# Fitting antibody loops around an exposed phenylalanine

A phenylalanine on a helix near the target's C terminus lies at the centre of this site, touched by all three heavy-chain binding loops (CDRs) of the starting antibody Fv. The target is a putative modified peptide from unclassified Duganella.

Target sequence: MNLPSHSSDAVNVLLDKLANDDDFRAKLLAQPAETLAGIGINAGAGDIPDLRTLPSKEVVQANRVAMQEKLGSPVAMALFLLAGTV

Starting antibody: VH: QVQLQQSGPGLVKPSQTLSLTCGISGDSITNIFSYWNWLRQSPSRGLEWLGRTSILNEGRNDYAVSMKSRITINPDTSRNQFSLQLNSVTPEDTAVYYCARQEHSDSEPTWSPFDVWGRGTLVTVSS VL: QSVLTQPPSASGTPGQRVTISCSGSSSNIGRYYVNWYQQVPGKPPKLLIYYNNERASGVSDRFSGSKSGTSASLAISGLQSEDEADYYCEAWDSSLRAYVFGGGTKLTVL

Co-folded model of the target and the binder:
């Protein structure tokens, strides 16, 4: 199964890839909407920050539970992790 | 209760570097949902946002464009504090300096209010 | 001069309702939330209203905020002597890539 079938699955795929996958991280910064769509997360292009960074793998790993508890949807999670200025 | 404790010298000579520190209690500099800001206030310029730091945004330029050539904000995780350095000061940099926290909302972090403020530090730039 | 425009002063007598305006543009108030701060002389600003109309914890329901187009308004009903302070509006500005503040309104309670 290449695409998540549930919103919690999409969040888990996103966090797994951000914690472990350098190629995904680079693609997410370069082509955020397309890369998110590839794992079942459909953020509107206008919602994605123009200036983007990603937290380190270590920060993602250390804060995984806290983020899942506070951020209720895959879109909210993705936009938080792409932390930018609108 | 989250509290911010500011420290640093109140008198700085022109052309030198202004350095201030903000200690945090009741929250952590490593809290990924918090942004740690410096602002200042003067009679001539009013309230000005200078910049911020966050564990998520380390390495990203979150400085006001007008300040970015002279300003550095650094977190210190071991001491649970963050600092302001403003280089090459002139008398126009005389102001009360504040540190302040923003906490992430479910929407955009840029919309979050400054919900906790330090007491302020008057910094006078004079010979 | 401030990016956000506020009247420099406002006044009222105890029990009255006073409003303080904040005028911006499409790059700030027209697109982003407005926050309001109260500042008593000698103290730091204190968050009063956030996200246009939400009261901060411990803030009296006499305070309310609103936004329309590129302008925002702070209303204080049942004016009391302890409301005498400076009031500032604030918003993100996408053009300047900065948080911007109004010049402040000094409220006098007569």
């Amino acid at each position: 199964m290449n695409l998540p079938s549930h919103s919690s699955d999409a969040v888990n795929v996103l966090l797994d890839k951000l914690a472990n996958d350098d190629d995904f991280r680079a693609k997410l910064l370069a082509q955020p909407a397309e890369t998110l769509a590839g794992i079942g997360i459909n953020a509107g292009a206008g919602d994605i920050p123009d200036l983007r960074t990603l937290p380190s793998k270590e920060v993602v790993q250390a804060n995984r539970v806290a983020m899942q508890e506070k951020l209720g949807s895959p879109v909210a999670m993705a936009l938080f992790l792409l932390a930018g200025t609108v | 209760q989250v509290q911010l404790q500011q420290s640093g010298p109140g008198l700085v000579k022109p052309s030198q570097t202004l350095s201030l520190t903000c200690g945090i209690s009741g929250d952590s500099i490593t809290n990924i949902f918090s942004y740690w800001n410096w602002l200042r206030q003067s009679p001539s310029r009013g309230l000005e946002w200078l910049g911020r730091t966050s564990i998520l945004n380390e390495g990203r330029n979150d400085y006001a464009v007008s300040m970015k050539s002279r300003i550095t904000i650094n977190p210190d995780t071991s001491r649970n504090q963050f600092s302001l350095q403003l280089n090459s000061v002139t008398p126009e940099d005389t102001a009360v300096y504040y540190c302040a926290r923003q906490e992430h909302s479910d929407s955009e972090p840029t919309w979050s209010p400054f919900d906790v403020w330090g007491r302020g530090t008057l910094v006078t730039v004079s010979s | 001069q401030s990016v956000l425009t506020q009247p420099p002063s406002a006044s009222g007598t105890p029990g009255q309702r006073v409003t303080i305006s904040c005028s911006g543009s499409s790059s700030n108030i027209g697109r982003y939330y407005v926050n309001w701060y109260q500042q008593v002389p000698g103290k730091p600003p204190k968050l009063l209203i956030y996200y246009n109309n939400e009261r901060a914890s411990g803030v009296s329901d006499r305070f309310s905020g609103s936004k329309s187009g590129t302008s925002a308004s702070l209303a204080i009903s049942g004016l009391q002597s302890e409301d005498e302070a400076d009031y500032y509006c604030e918003a993100w500005d996408s053009s300047l890539r900065a948080y911007v503040f109004g010049g402040g309104t000094k409220l006098t309670v007569l």

All structures and binding effects here come from computation, not measurement. Numbering runs sequentially along each chain, and residues without a chain label belong to the target. Each candidate is compared with the parent sequence, the best design so far, and its mutations carry forward only if computed binding goes up.

## CDR-H1, CDR-H2 and the target helices

Candidate 1 makes heavy-chain F33Y, where the phenylalanine rests against A66, M67, K70, L71 and F80. Computed binding goes down sharply, and no reliable pose emerges. Tyrosine adds only a hydroxyl, so this largely nonpolar patch may lack the room or a hydrogen-bond partner for it.

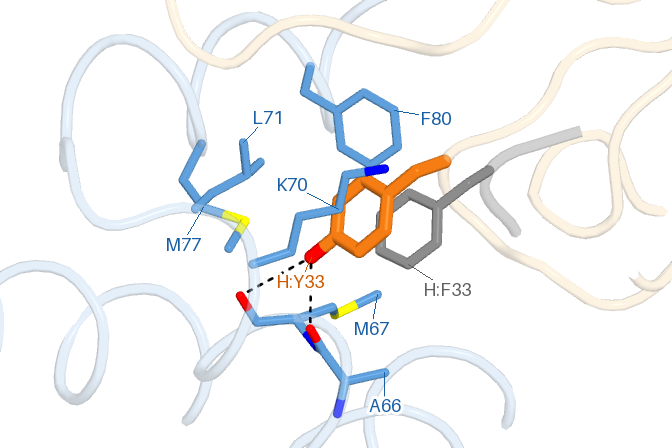
Heavy-chain F33Y, with the old side chain gray, the new one orange and target residues including M67, L71 and F80 blue. Throughout, dashed lines are the polar contacts of just the one model drawn; the text counts only contacts that most of the models share.

Candidate 2 combines heavy-chain I32L and L56V with light-chain Y32W. The isoleucine touches N63, M67 and F80, the leucine touches P55 and F80, and the tyrosine has no stable contact. Computed binding falls a long way. Without a dependable pose, the loss cannot be traced to any one mutation.

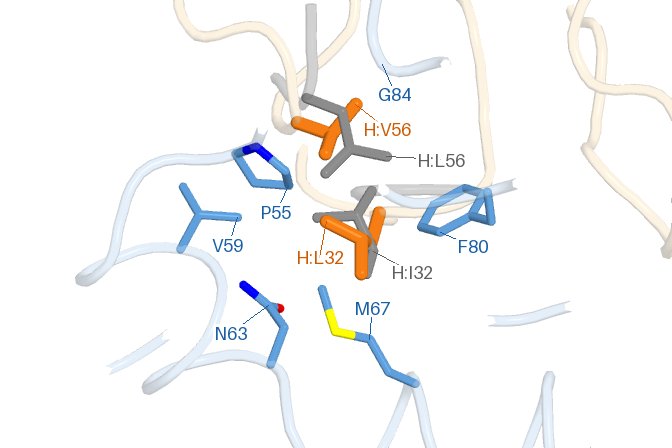
Heavy-chain I32L and L56V near target P55, N63, M67 and F80.

Candidate 3, heavy-chain I55T, changes a residue that only grazes V59. Computed binding holds steady. Threonine grazes V59 too, suggesting a peripheral position.

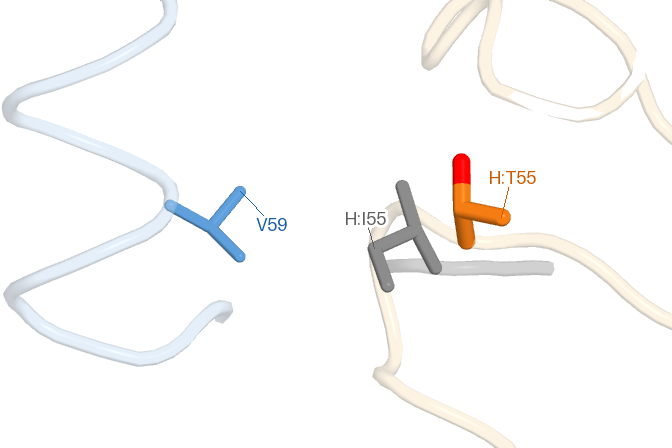
Heavy-chain I55T beside target V59.

Candidate 4 brings heavy-chain Y35R, N57H and D106G. The old contacts are all faint: tyrosine with A83, asparagine with T53 and A83, aspartate with K70, L71 and A76. Computed binding goes up, and all three mutations are kept. Histidine lies against T53 and A83 and hydrogen-bonds to T53, while arginine and glycine stay marginal. Heavy-chain W111 now reaches F80 and V86, and the heavy-chain H104 backbone hydrogen-bonds to K70, so the gain may have several sources.

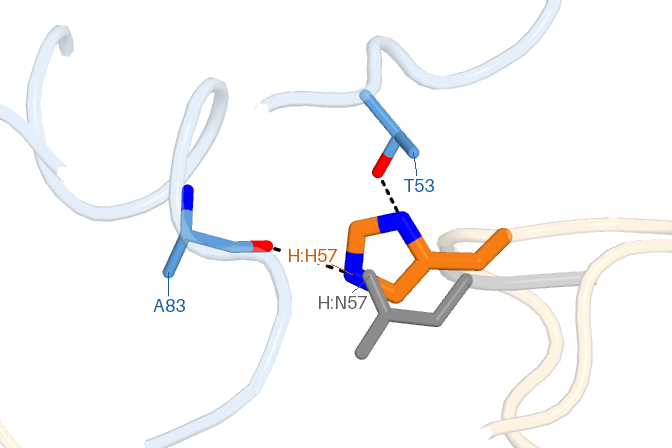
Heavy-chain N57H with target T53 and A83.

## CDR-H3 and the surface from K70 to F80

Candidate 5 makes heavy-chain H104W. The histidine touches F80 and hydrogen-bonds to K70 through its backbone. Computed binding rises, and tryptophan enters the parent sequence. It keeps that bond and spreads across K70, A76, M77 and F80, its larger ring probably burying more nonpolar surface. Heavy-chain T110 and W111 also gain hydrogen bonds to the V86 backbone.

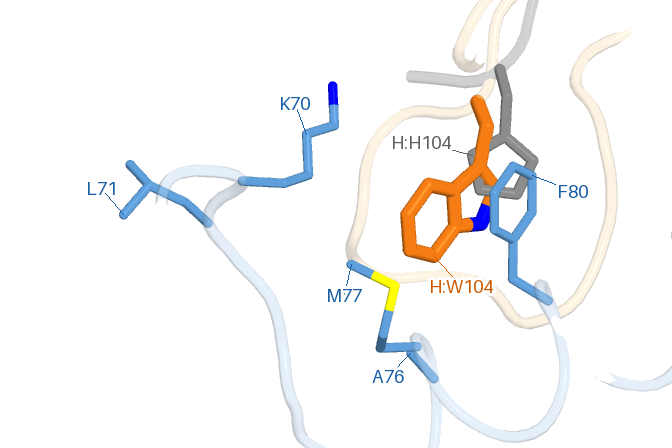
Heavy-chain H104W among target K70, A76, M77 and F80.

Candidate 6, heavy-chain W104F, puts a smaller ring on that same surface. Computed binding goes down. Phenylalanine reaches the same residues but presumably covers them less fully, and the two recently gained bonds to V86 disappear.

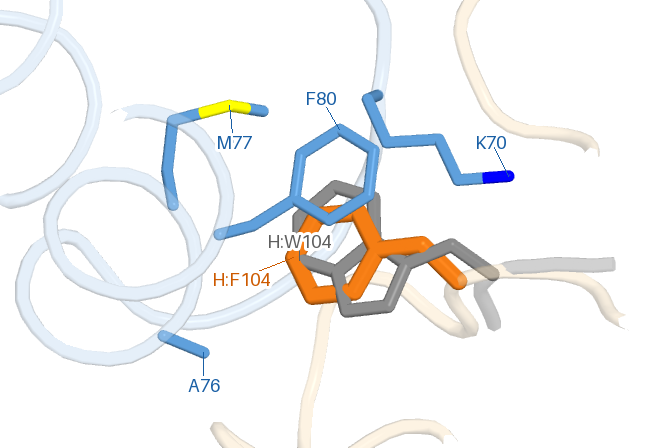
Heavy-chain W104F against target K70, A76, M77 and F80.

Next door, candidate 7 makes heavy-chain S105R, where serine brushes K70 and L71. Computed binding is essentially unchanged. Arginine also merely brushes them, so its length and charge seem to find little use.

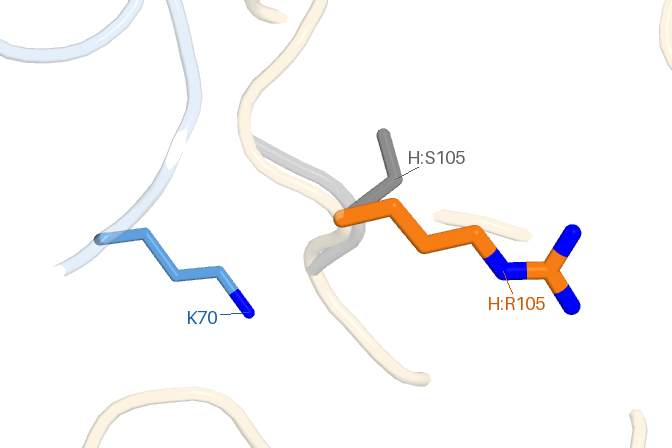
Heavy-chain S105R near target K70.

## CDR-H2 and the loops around T53 and A83

Candidate 8 carries heavy-chain I32H, F33D and H57N. The isoleucine contacts N63 and M67, and the phenylalanine A66, K70 and F80. The histidine sits against T53, L54, L81 and A83, hydrogen-bonding to the L81 backbone. Computed binding drops steeply, leaving no trustworthy pose. Burying a charged aspartate in place of a ring is a plausible cost, though its effect is not isolated.

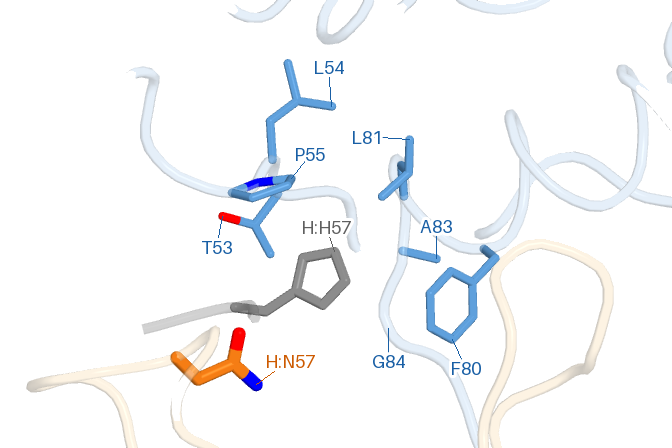
Heavy-chain H57N, laid onto the parent sequence's pose, near target T53, L54, L81 and A83.

Candidate 9 joins heavy-chain H57N, W104F and G106E, replacing that histidine, the tryptophan over M77 and F80, and a glycine that skims K70 through S73 and A76. Computed binding goes far down. The pose shifts, with asparagine bonding to the G84 backbone and phenylalanine touching only L71 and F80, while glutamate grazes K70. The loss exceeds that from heavy-chain W104F alone, implicating one or both of the other mutations.

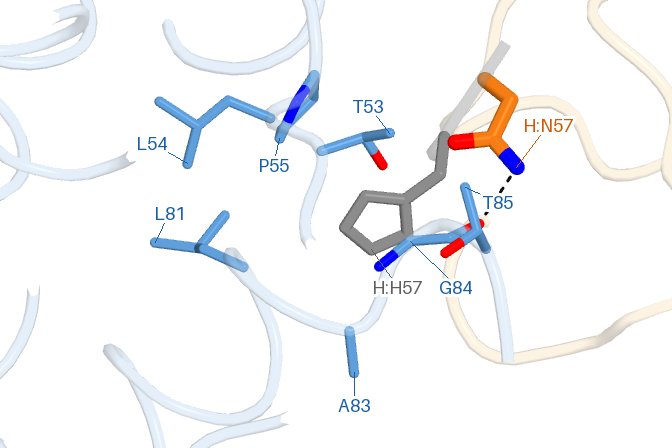
Heavy-chain H57N with target T53, L81, A83 and G84.

Candidate 10 makes heavy-chain H57L, W104F and W111L. Besides the same histidine and tryptophan, it replaces a second tryptophan, which covers F80, T85 and V86 and bonds to the backbones of the latter two. The fall in computed binding is large. The CDR-H2 leucine meets P55 and G84, phenylalanine keeps only F80, and the CDR-H3 leucine only V86. Thinning several contacts together probably compounds the cost.

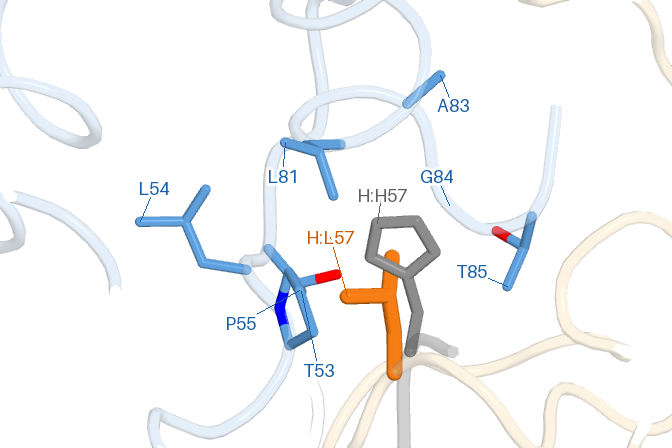
Heavy-chain H57L near target T53, P55, L81 and G84.

## The CDR3 loops and the target's tail

Candidate 11 is light-chain W92M, at a tryptophan that leans on V86. Computed binding stays level. Methionine holds the same contact, so a flexible nonpolar side chain apparently serves about as well.

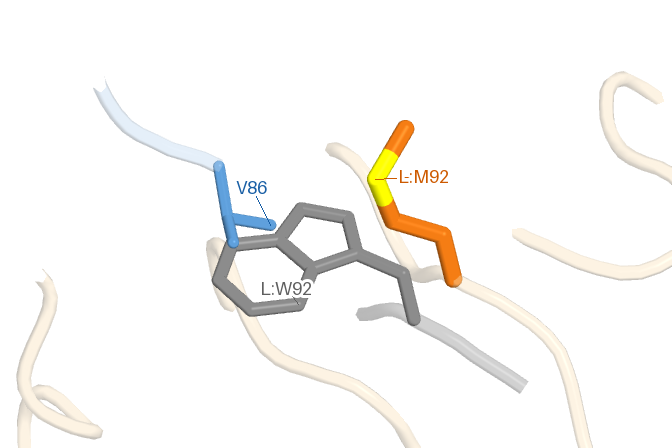
Light-chain W92M beside target V86.

Candidate 12, heavy-chain W104G, removes the side chain spanning K70, A76, M77 and F80. Computed binding declines. Glycine scarcely reaches L71, and the backbone bond to K70 is gone, consistent with the ring both covering the target and steadying the loop.

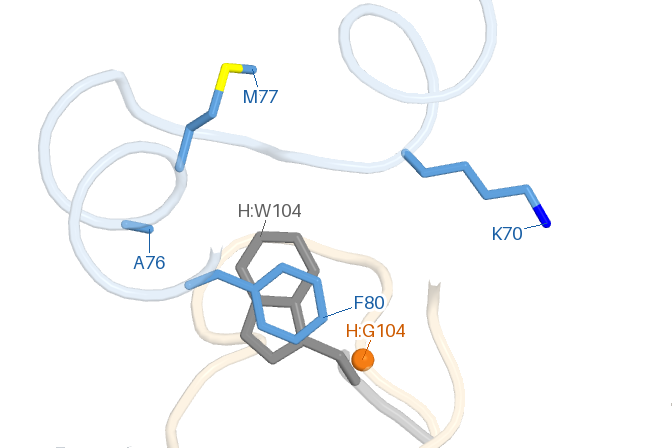
Heavy-chain W104G with target K70, A76, M77 and F80.

Candidate 13 combines heavy-chain R35F, P109S and W111Q. The arginine grazes T85 and V86, the proline's backbone bonds to T85, and the tryptophan covers F80, T85 and V86. Computed binding goes up, making this the parent sequence. Phenylalanine settles against F80, G84 and T85, serine has no lasting contact, and glutamine retains V86. Heavy-chain R52 now touches T85 and bonds to its backbone. The tail may sit better with the aromatic bulk relocated, but the mutations share the credit.

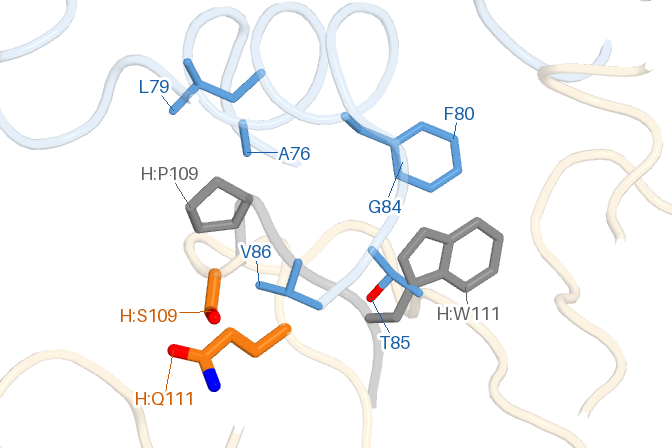
Heavy-chain W111Q and P109S near target F80, T85 and V86.

Candidate 14 makes heavy-chain S107F and T110V with light-chain R31V. The serine brushes A76, and the arginine has no regular partner. The threonine touches L79 and F80 while its backbone bonds to T85 and V86. Computed binding falls. Heavy-chain V110 contacts L79, F80, A83 and V86 without those bonds, and the other two positions gain nothing. The extra packing may not repay the lost hydrogen bonds.

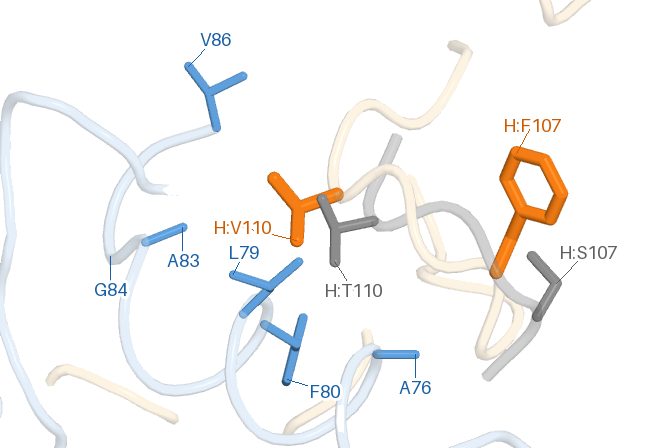
Heavy-chain T110V and S107F near target A76, L79, F80 and V86.

Candidate 15 brings heavy-chain R52L and W104I with light-chain Y99W. The arginine bonds to the T85 backbone and the tyrosine to the V86 backbone, while the old tryptophan covers K70, A76, M77 and F80. Computed binding goes down. Leucine hardly reaches T85, isoleucine trades A76 and M77 for T85, and the new tryptophan rests on T85. Losing both tail bonds and some helix coverage could each contribute.

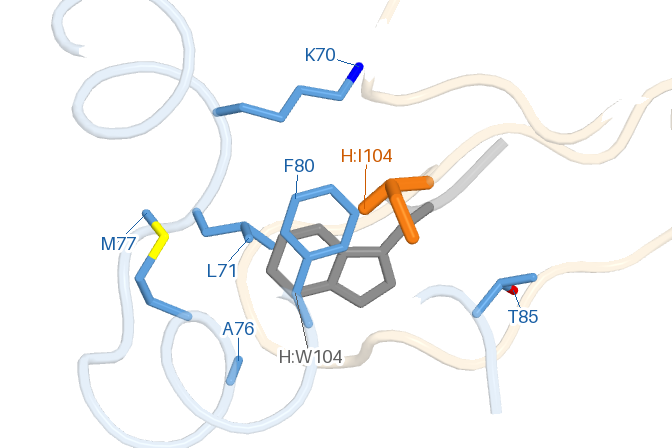
Heavy-chain W104I among target K70, M77, F80 and T85.

## The loops flanking F80

Candidate 16 pairs heavy-chain H57L and W104F with light-chain W92L. The histidine bonds to the T53 and L81 backbones, the heavy-chain tryptophan spans K70 to F80, and the light-chain tryptophan touches V86. Computed binding plunges. In a shifted pose, heavy-chain L57 has no stable contact, the new phenylalanine meets L71 and F80, and light-chain L92 keeps V86. A leucine side chain cannot make histidine's hydrogen bonds, which may help explain the shift.

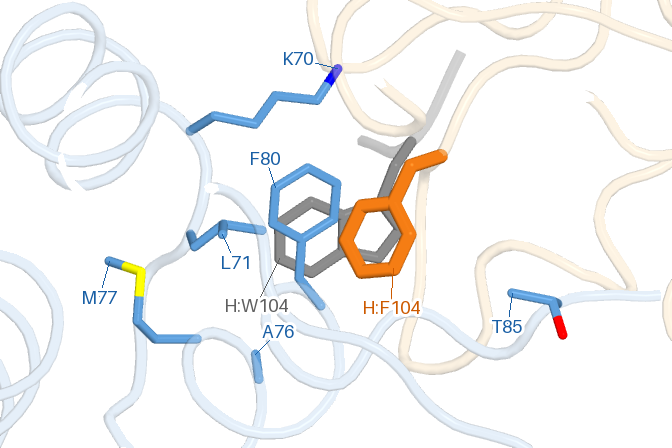
Heavy-chain W104F with target K70, L71, M77 and F80.

Candidate 17 makes heavy-chain I32F, where isoleucine rests on N63 and M67. Computed binding moves down. The ring adds V59, F80 and L81, but heavy-chain R52 loses its hold on T85. Extra bulk here may disturb the fit elsewhere.

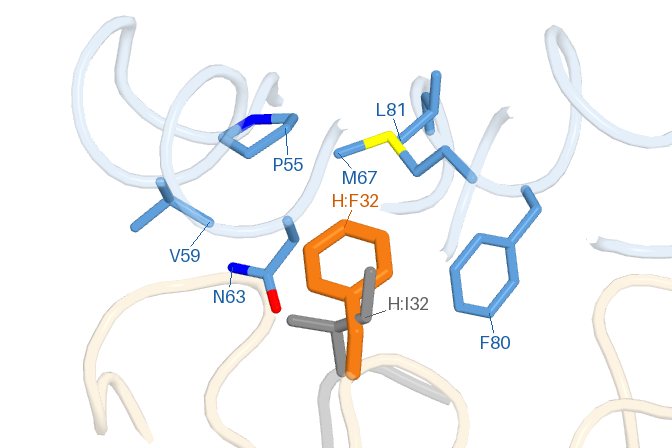
Heavy-chain I32F among target V59, N63, M67, F80 and L81.

Candidate 18 carries heavy-chain H57N, G106E and Q111F. The histidine bridges T53 and L81, the glycine skims K70 through S73, and the glutamine touches V86. Computed binding goes down heavily. The pose moves, leaving asparagine and phenylalanine with only faint contacts. Glutamate meets L71 and A76 and bonds to the G72 backbone, apparently too little to offset the lost bridge and weaker hold on the tail.

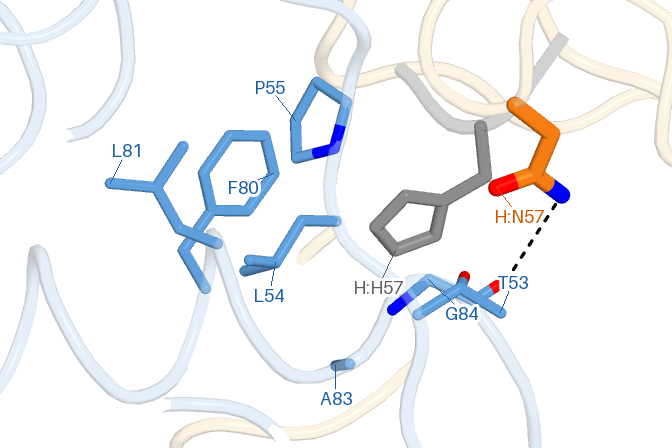
Heavy-chain H57N near target T53, L81 and G84.

## The whole interface

The best design is candidate 13, with computed binding far above the start. It carries heavy-chain Y35F (by way of arginine), N57H, H104W, D106G, P109S and W111Q, and its interface is predicted with confidence.

Final antibody: VH: QVQLQQSGPGLVKPSQTLSLTCGISGDSITNIFSFWNWLRQSPSRGLEWLGRTSILHEGRNDYAVSMKSRITINPDTSRNQFSLQLNSVTPEDTAVYYCARQEWSGSESTQSPFDVWGRGTLVTVSS VL: QSVLTQPPSASGTPGQRVTISCSGSSSNIGRYYVNWYQQVPGKPPKLLIYYNNERASGVSDRFSGSKSGTSASLAISGLQSEDEADYYCEAWDSSLRAYVFGGGTKLTVL

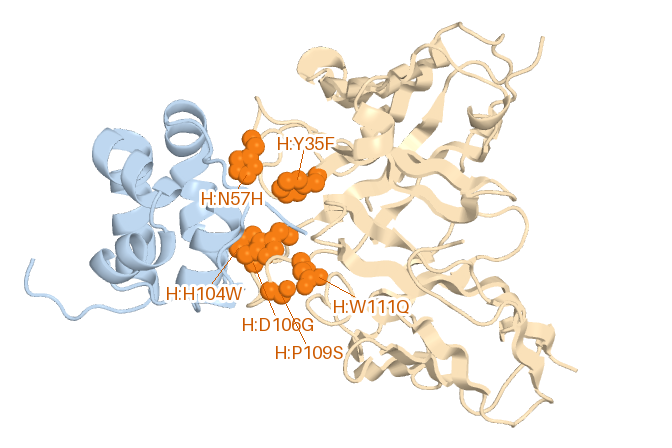
The final complex, with the target pale blue, the binder pale orange and side chains that differ from the start as orange spheres.

The predictions favor a close nonpolar fit around F80 and the neighbouring helix, supplied by heavy-chain I32, F33, F35, L56 and W104. Single mutations give the clearest evidence: in the heavy chain, tryptophan at 104 outperforms histidine, phenylalanine and glycine, phenylalanine at 33 far outperforms tyrosine, and isoleucine at 32 outperforms phenylalanine.

Around that core, they favor hydrogen bonds to the target's backbone. Heavy-chain H57 bridges T53 and L81, while heavy-chain R52, T110 and S112 and light-chain Y99 hold T85 and V86. Every candidate replacing that histidine loses much computed binding, though always alongside other mutations.

Heavy-chain 55 and 105 and light-chain 92 each tolerate the one substitution tried there alone. The changes to avoid, by these predictions, are added polarity at heavy-chain 33, added bulk at heavy-chain 32, a smaller side chain at heavy-chain 104, and combinations that strip the hydrogen bonds from CDR-H2 or the target's tail.